# Variants of a nanobody against a Trypanozoon inhibitor of cysteine peptidase

The target is the inhibitor of cysteine peptidase from Trypanozoon.

Target sequence: MSHNLFTEEDNNKTIRMVIGETFTIELKSNPTTGYTWLRSGLAGTELSDCTFAIQSKFNNRAPHDNHKNHRRLLVGAGGTMVLEVKALKPGKHTLSLAYGRPWVGFNAAAKRYNIHVEATA

Starting nanobody, numbered sequentially along the chain: QVQLQESGGGLVQAGGSLRLSCAASGSISIIFSMGWYRQAPGKQRELVAHSTSDGTIDYADSVKGRFTISRDNAKNTVYLQMNSLKPEDTAVYYCNAFLLDRSNYLRFYWGQGTQVTVSS

Every structure and binding outcome here came from computer prediction, not from a bench measurement.

## F98L

We begin in the binder's CDR3, where Phe98 lay against the target's Pro31, Thr36 and Thr45. Replacing it with leucine left predicted binding about the same. The smaller side chain only grazed Pro31 and Thr45, suggesting that the ring's fuller contact was dispensable. The starting sequence remained the working design.

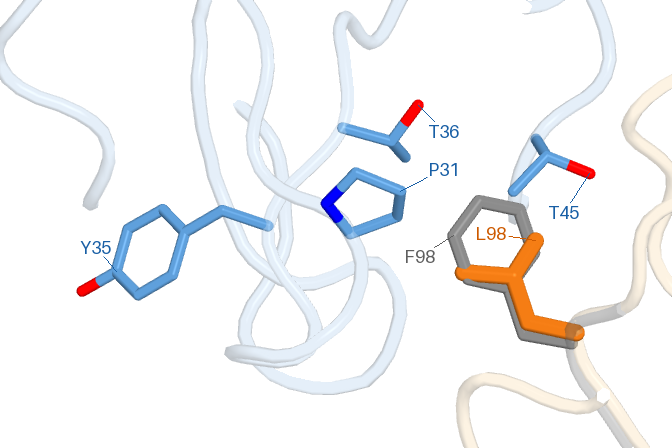
F98L beside target Pro31, Thr36 and Thr45, with the old side chain gray, the new one orange and target residues blue. These views use one predicted model apiece and draw its polar contacts as dashes; only those that persist from model to model count as bonds in the text.

## F32Q

In CDR1, the binder's Phe32 rested on the target's Pro31, Thr32 and Phe58. With glutamine there, the variant was predicted to bind worse and was dropped. Of those partners, Gln32 kept only Pro31. A polar amide probably covers this largely nonpolar patch poorly, and contacts gained elsewhere did not compensate.

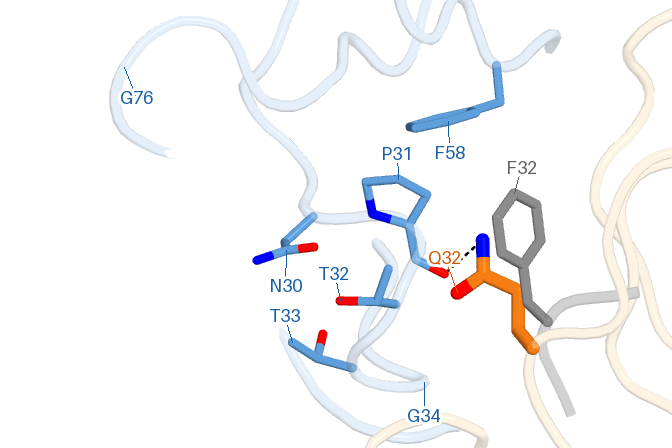
F32Q with target Pro31, Thr32, Phe58 and their neighbors.

## Y105R

Tyr105 of CDR3 leaned on the target's Lys57. Arginine in its place made little difference to expected affinity and was not kept. It merely brushed the target strand from Gln55 to Lys57, so the tyrosine's packing seemed to contribute little.

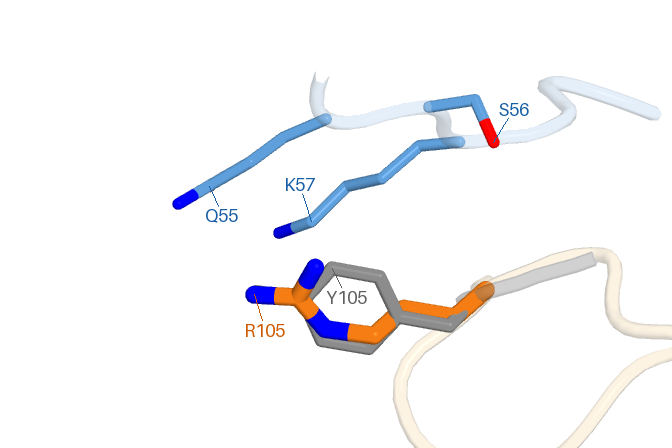
Y105R alongside target Gln55, Ser56 and Lys57.

## R107F

Further along CDR3, Arg107 made only glancing contact with the target's Thr45. A phenylalanine replacement was predicted to weaken binding, so arginine stayed. The ring found no lasting partner. The contacts hardly explain the loss, though a bulky hydrophobic group left uncovered may have been unfavorable.

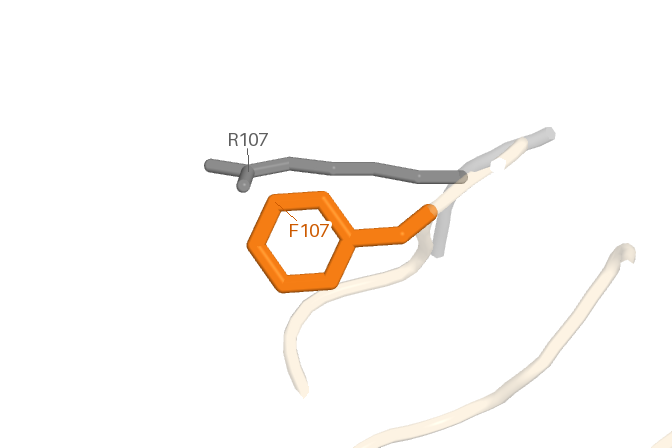
R107F, with no target residue near enough to draw.

## F108H

Next door, the binder's Phe108 touched Thr45 and Pro102, both in target loops. Changing it to histidine was expected to enhance affinity, and this variant became the working design. His108 still met Thr45 but no longer packed against Pro102. No new contact of its own accounts for the gain, although a smaller, more polar ring may sit more comfortably beside a threonine.

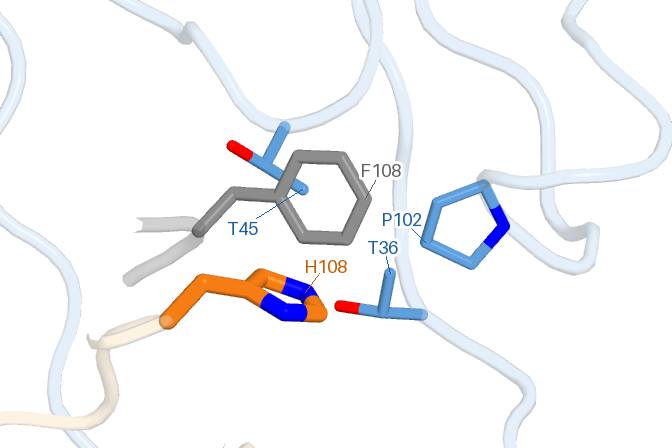
F108H near target Thr36, Thr45 and Pro102.

## F32L/S53R/D54N/Y105F

This variant altered all three CDRs. The binder's Phe32 covered target Pro31, Thr32 and Phe58. In CDR2, Ser53 skimmed target Thr32, while Asp54 hydrogen-bonded to it, backbone to backbone, and touched Thr33. Tyr105 lay along target Gln55 and Lys57.

Predicted binding was weaker, and the set was discarded. Asn54 and Phe105 preserved the old contacts, and Arg53 added packing on target Thr32 and Val75 and a backbone bond to Thr32. However, Leu32 did not reach Phe58, the binder's Phe98 left Pro31, and its Leu106 lost a hydrogen bond to target Ser56. Losing Phe58 echoed F32Q, but no single replacement can be blamed.

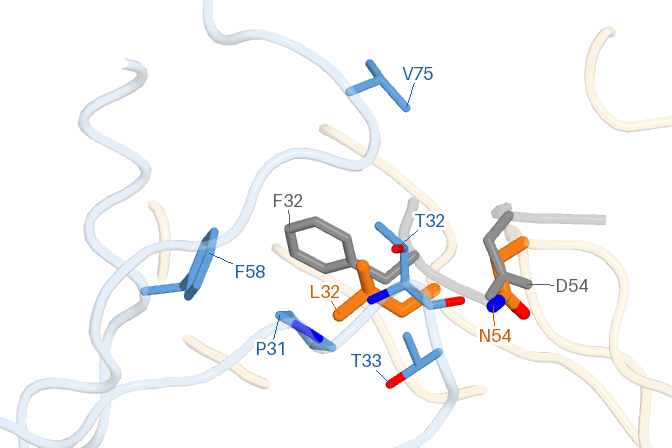
D54N and F32L with target Pro31, Thr32, Thr33, Phe58 and Val75.

## F98Y

Back in CDR3, Phe98 now sat against the target's Pro31 and Thr36. Tyrosine was predicted to bind about equally well and was not adopted. It held both contacts and added a hydrogen bond to Thr36. Such a bond may only repay the cost of taking a hydroxyl out of water.

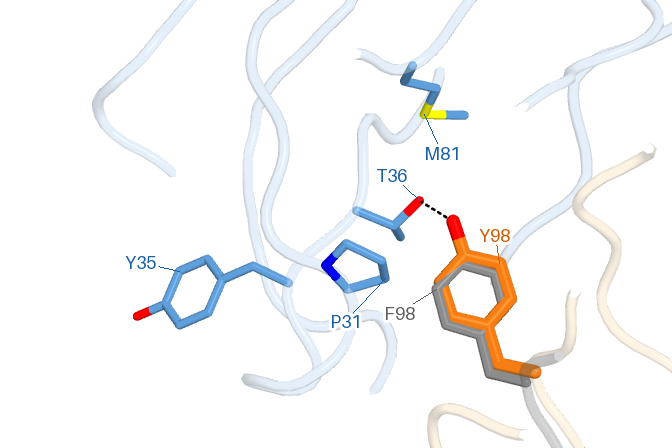
F98Y among target Pro31, Tyr35, Thr36 and Met81.

## I31Y

Ile31 in CDR1 had no persistent contact with the target. Exchanging it for tyrosine made the nanobody less likely to bind, by the model, and isoleucine stayed. Tyr31 found no partner either, so any effect was presumably indirect, perhaps through the loop that positions the binder's Phe32.

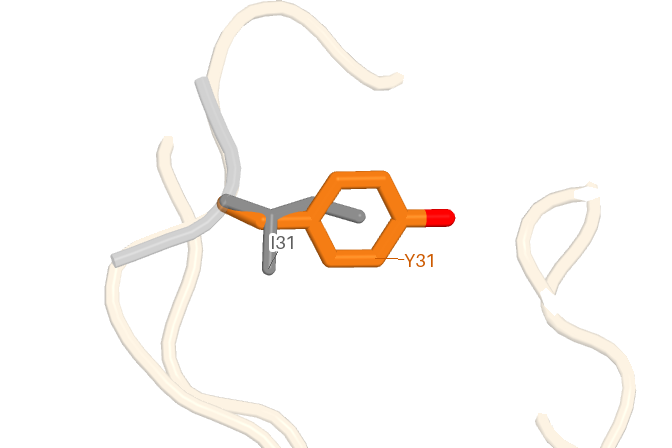
I31Y, with no target residue close enough to show.

## I30R

The preceding binder residue, Ile30, just reached the target's Asn60. Arginine here was predicted to strengthen binding, and it joined His108 in the working design. Arg30 touched target Thr32 and Asn60 only lightly, too little to explain the result. A charged side chain may simply suit this polar rim better than a hydrophobic one.

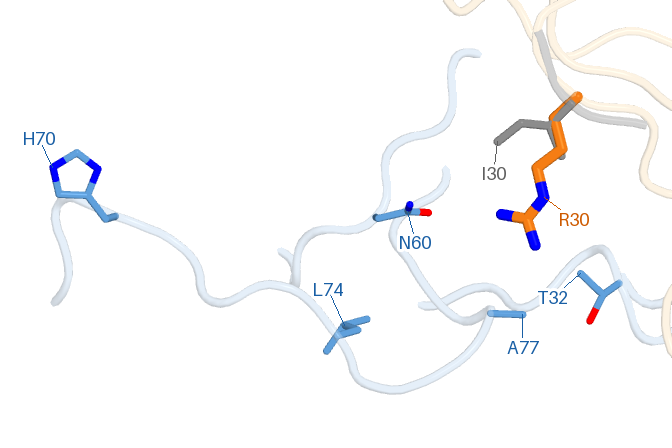
I30R with target Thr32, Asn60, His70, Leu74 and Ala77.

## R30K/D54K/D58Y/F98N

Before these replacements, the binder's Arg30 grazed target Thr32 and Asn60, and Asp54 met Thr32 and Thr33, with a backbone bond to Thr32. Asp58 of CDR2 lay against target Trp103, and Phe98 against Pro31 and Thr36.

Together, the changes were expected to reduce affinity sharply, and none was kept. Tyr58 gained hydrogen bonds to target Arg101 and the Thr33 backbone. But Lys30 lost touch with the target, Lys54 gave up the backbone bond and Thr33, and Asn98 scarcely reached Pro31. A loosened hold on the short Pro31 to Thr33 helix is a plausible cause, though the individual effects cannot be separated.

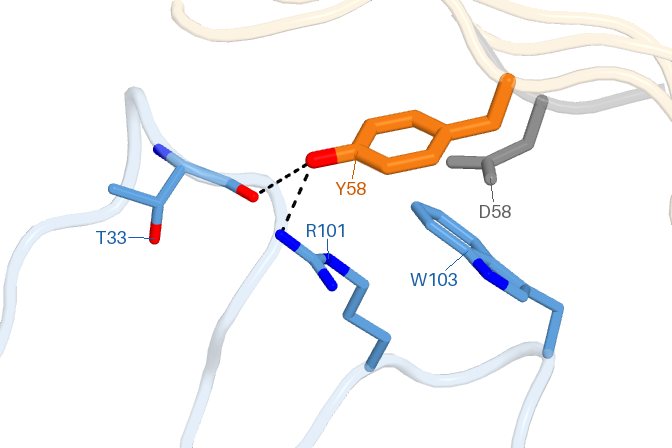
D58Y beside target Thr33, Arg101 and Trp103.

## F98L/N104G/L106M/R107G

These replacements all fell in CDR3. Phe98 contacted target Pro31 and Thr36, and Asn104 paired its backbone with that of target Phe58. Leu106 hydrogen-bonded through its backbone to target Ser56 and packed against Lys57 and Phe58, while Arg107 had no stable partner.

The combination was predicted to bind better and became the working design. The backbone bonds survived, and Gly107 remained free of the target. Leu98 nestled against Pro31, Gly34 and Thr36, while Met106 reached Pro31, Phe58 and Met81. The framework contacts also shifted: the binder's Leu47, along with His50 of CDR2, left target Trp103, and its Tyr37 and Arg45 packed there, with Tyr37 also meeting Pro102.

Flexible methionine and the glycines may have let the loop settle more snugly. F98L alone had been neutral in the starting design, and no one replacement can take the credit.

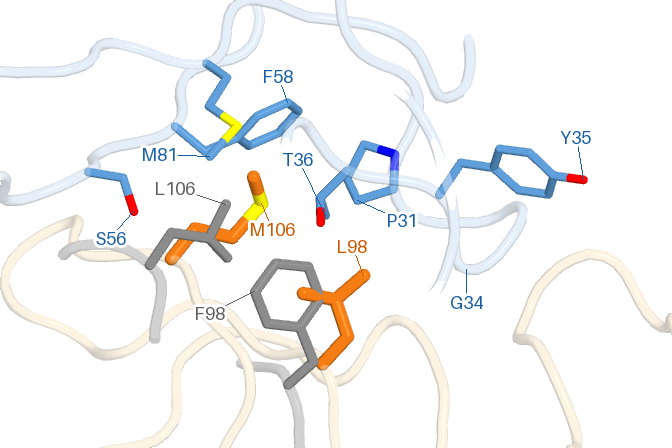
L106M and F98L with target Pro31, Gly34, Thr36, Ser56, Phe58 and Met81.

## S53L

In CDR2, Ser53 lay just within reach of the target's Thr32. Leucine left expected affinity essentially unchanged, so serine was retained. Leu53 packed more fully against Thr32, but the binder's Tyr37 lost target Pro102, and the two changes may have offset each other.

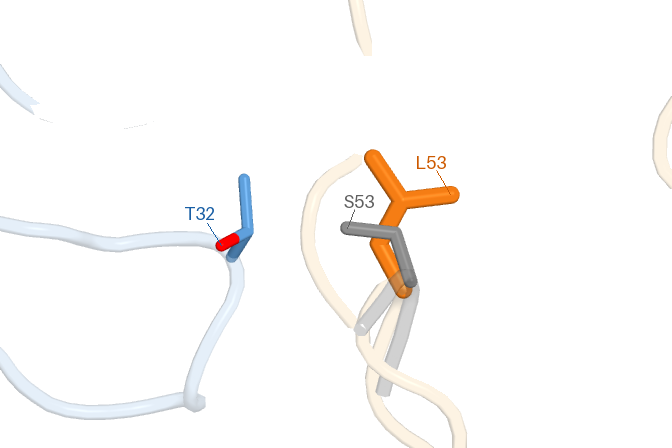
S53L next to target Thr32.

## L100F

Leu100 of CDR3 pressed against the target's Phe58. With phenylalanine in its place, predicted binding was far weaker, and the variant was dropped. The model could not place the nanobody reliably, leaving no new contacts to read. A rigid ring may be too large for the space beside Phe58.

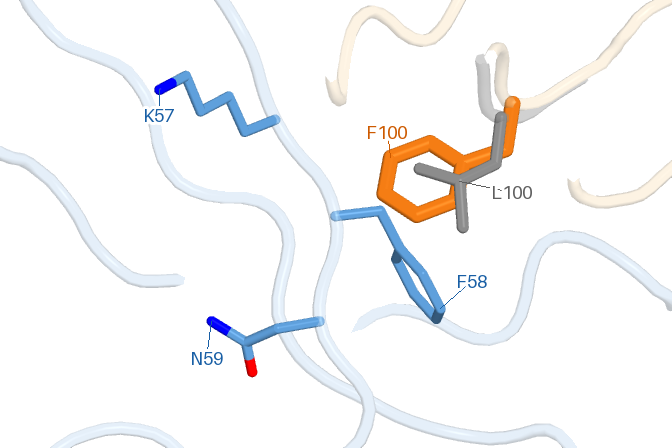
L100F near target Lys57, Phe58 and Asn59.

## F32I/S53R/D58T/Y105T

At this stage, the binder's Phe32 still covered target Pro31, Thr32 and Phe58, and Ser53 grazed Thr32. Asp58 formed a salt bridge with target Arg101, and Tyr105 rested on Gln55 and Lys57.

This variant was much less likely to bind, by the model, and was set aside. No trustworthy complex emerged. Removing two aromatic rings and the salt bridge's negative charge could have cost too much at once, but which change mattered is unknown.

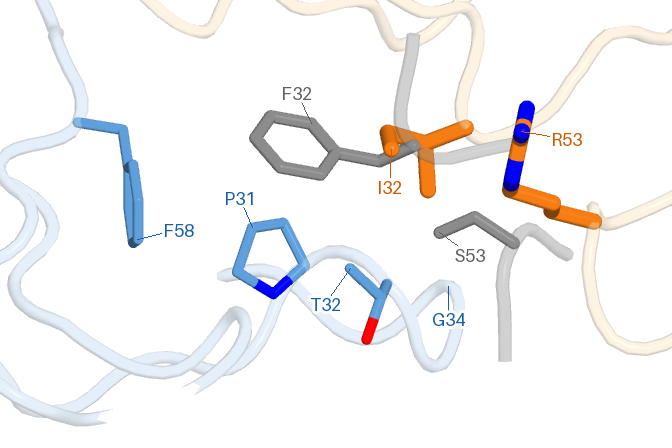
F32I and S53R with target Pro31, Thr32, Gly34 and Phe58.

## M106F

The binder's Met106 lay among target Pro31, Phe58 and Met81, with its backbone bonded to Ser56. Phenylalanine was predicted neither to strengthen nor to weaken binding appreciably, and methionine stayed. The ring kept those interactions and added target Thr36 and Lys57. This hydrophobic site apparently had room for more bulk without rewarding it.

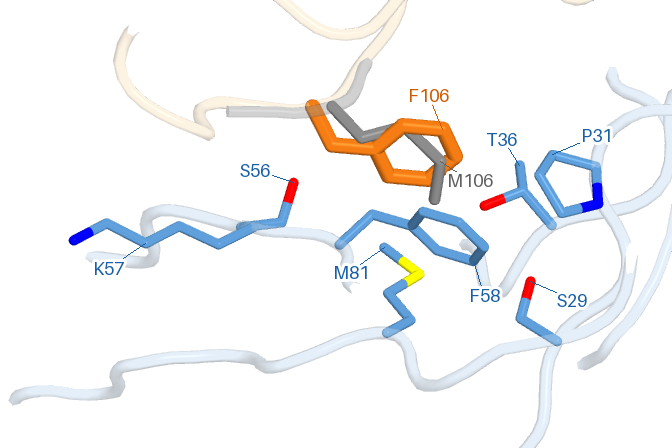
M106F surrounded by target Pro31, Thr36, Ser56, Lys57, Phe58 and Met81.

## S33R

Ser33 in CDR1 was in faint contact with the target's Gly34. Arginine there was expected to reduce affinity severely and was not kept. The complex became too uncertain to interpret. A long, positive side chain may have crowded the interface or been repelled by the target's Arg101.

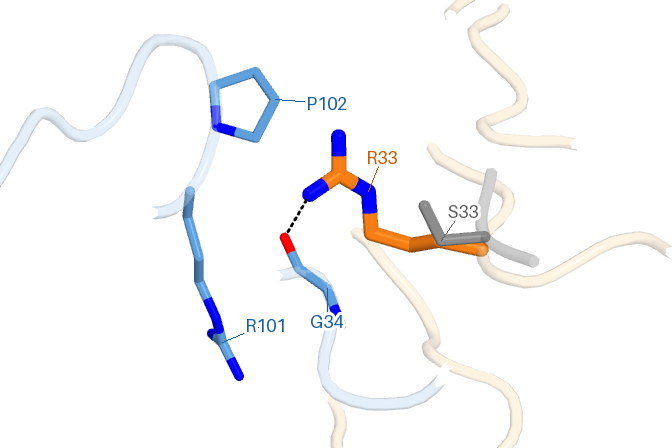
S33R near target Gly34, Arg101 and Pro102.

## I31V

Ile31 of CDR1 still had no steady partner on the target. Shortening it to valine left predicted binding much as it was, and the working design stood. Val31 also stayed clear of the target. Unlike tyrosine, this similarly branched side chain probably preserved the loop's shape.

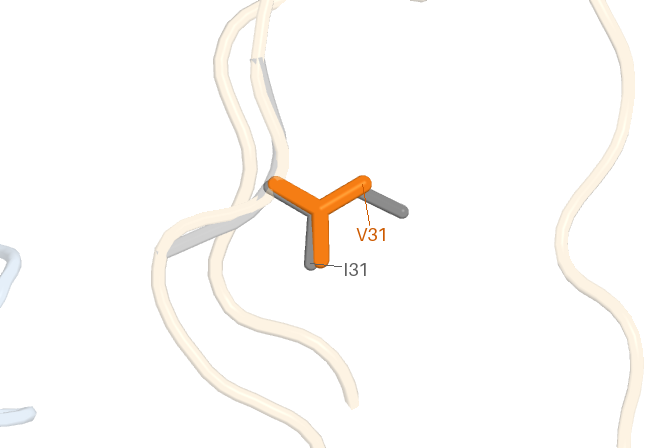
I31V, with no target residue within drawing range.

## The resulting design and what the target asks for

The best design carried I30R/F98L/N104G/L106M/R107G/F108H. It was predicted to bind far better than the starting nanobody, with a confidently modelled interface.

Final sequence: QVQLQESGGGLVQAGGSLRLSCAASGSISRIFSMGWYRQAPGKQRELVAHSTSDGTIDYADSVKGRFTISRDNAKNTVYLQMNSLKPEDTAVYYCNALLLDRSGYMGHYWGQGTQVTVSS

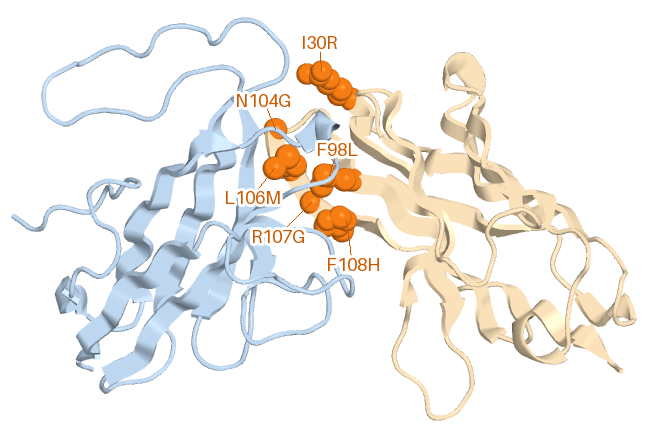
The final complex, with the target pale blue, the binder pale orange and side chains that differ from the start as orange spheres.

The predictions favor hydrophobic cover for the target's Pro31, Phe58 and Met81. On the binder, that means phenylalanine at 32, leucine at 100, methionine or phenylalanine at 106, and leucine or an aromatic ring at 98. Backbone hydrogen bonds frame this patch, running from binder positions 54, 104 and 106 to target Thr32, Phe58 and Ser56, respectively.

The target's loop from Arg101 to Val104 provides another anchor. In the final model, the binder's Asp58 paired with Arg101, while framework residues Tyr37, Arg45, Leu47 and Trp110 gathered around Pro102, Trp103 and Val104. None of these binder residues was changed alone, so their importance is inferred from the structure.

At the margins, the predictions favor arginine at binder position 30 and histidine at 108, and they tolerate leucine at 53, arginine at 105 and valine at 31. They argue against giving up Phe32, against aromatic bulk at 31 or 107, and most strongly against phenylalanine at 100 or arginine at 33. Extra contacts alone did not reliably improve predicted binding.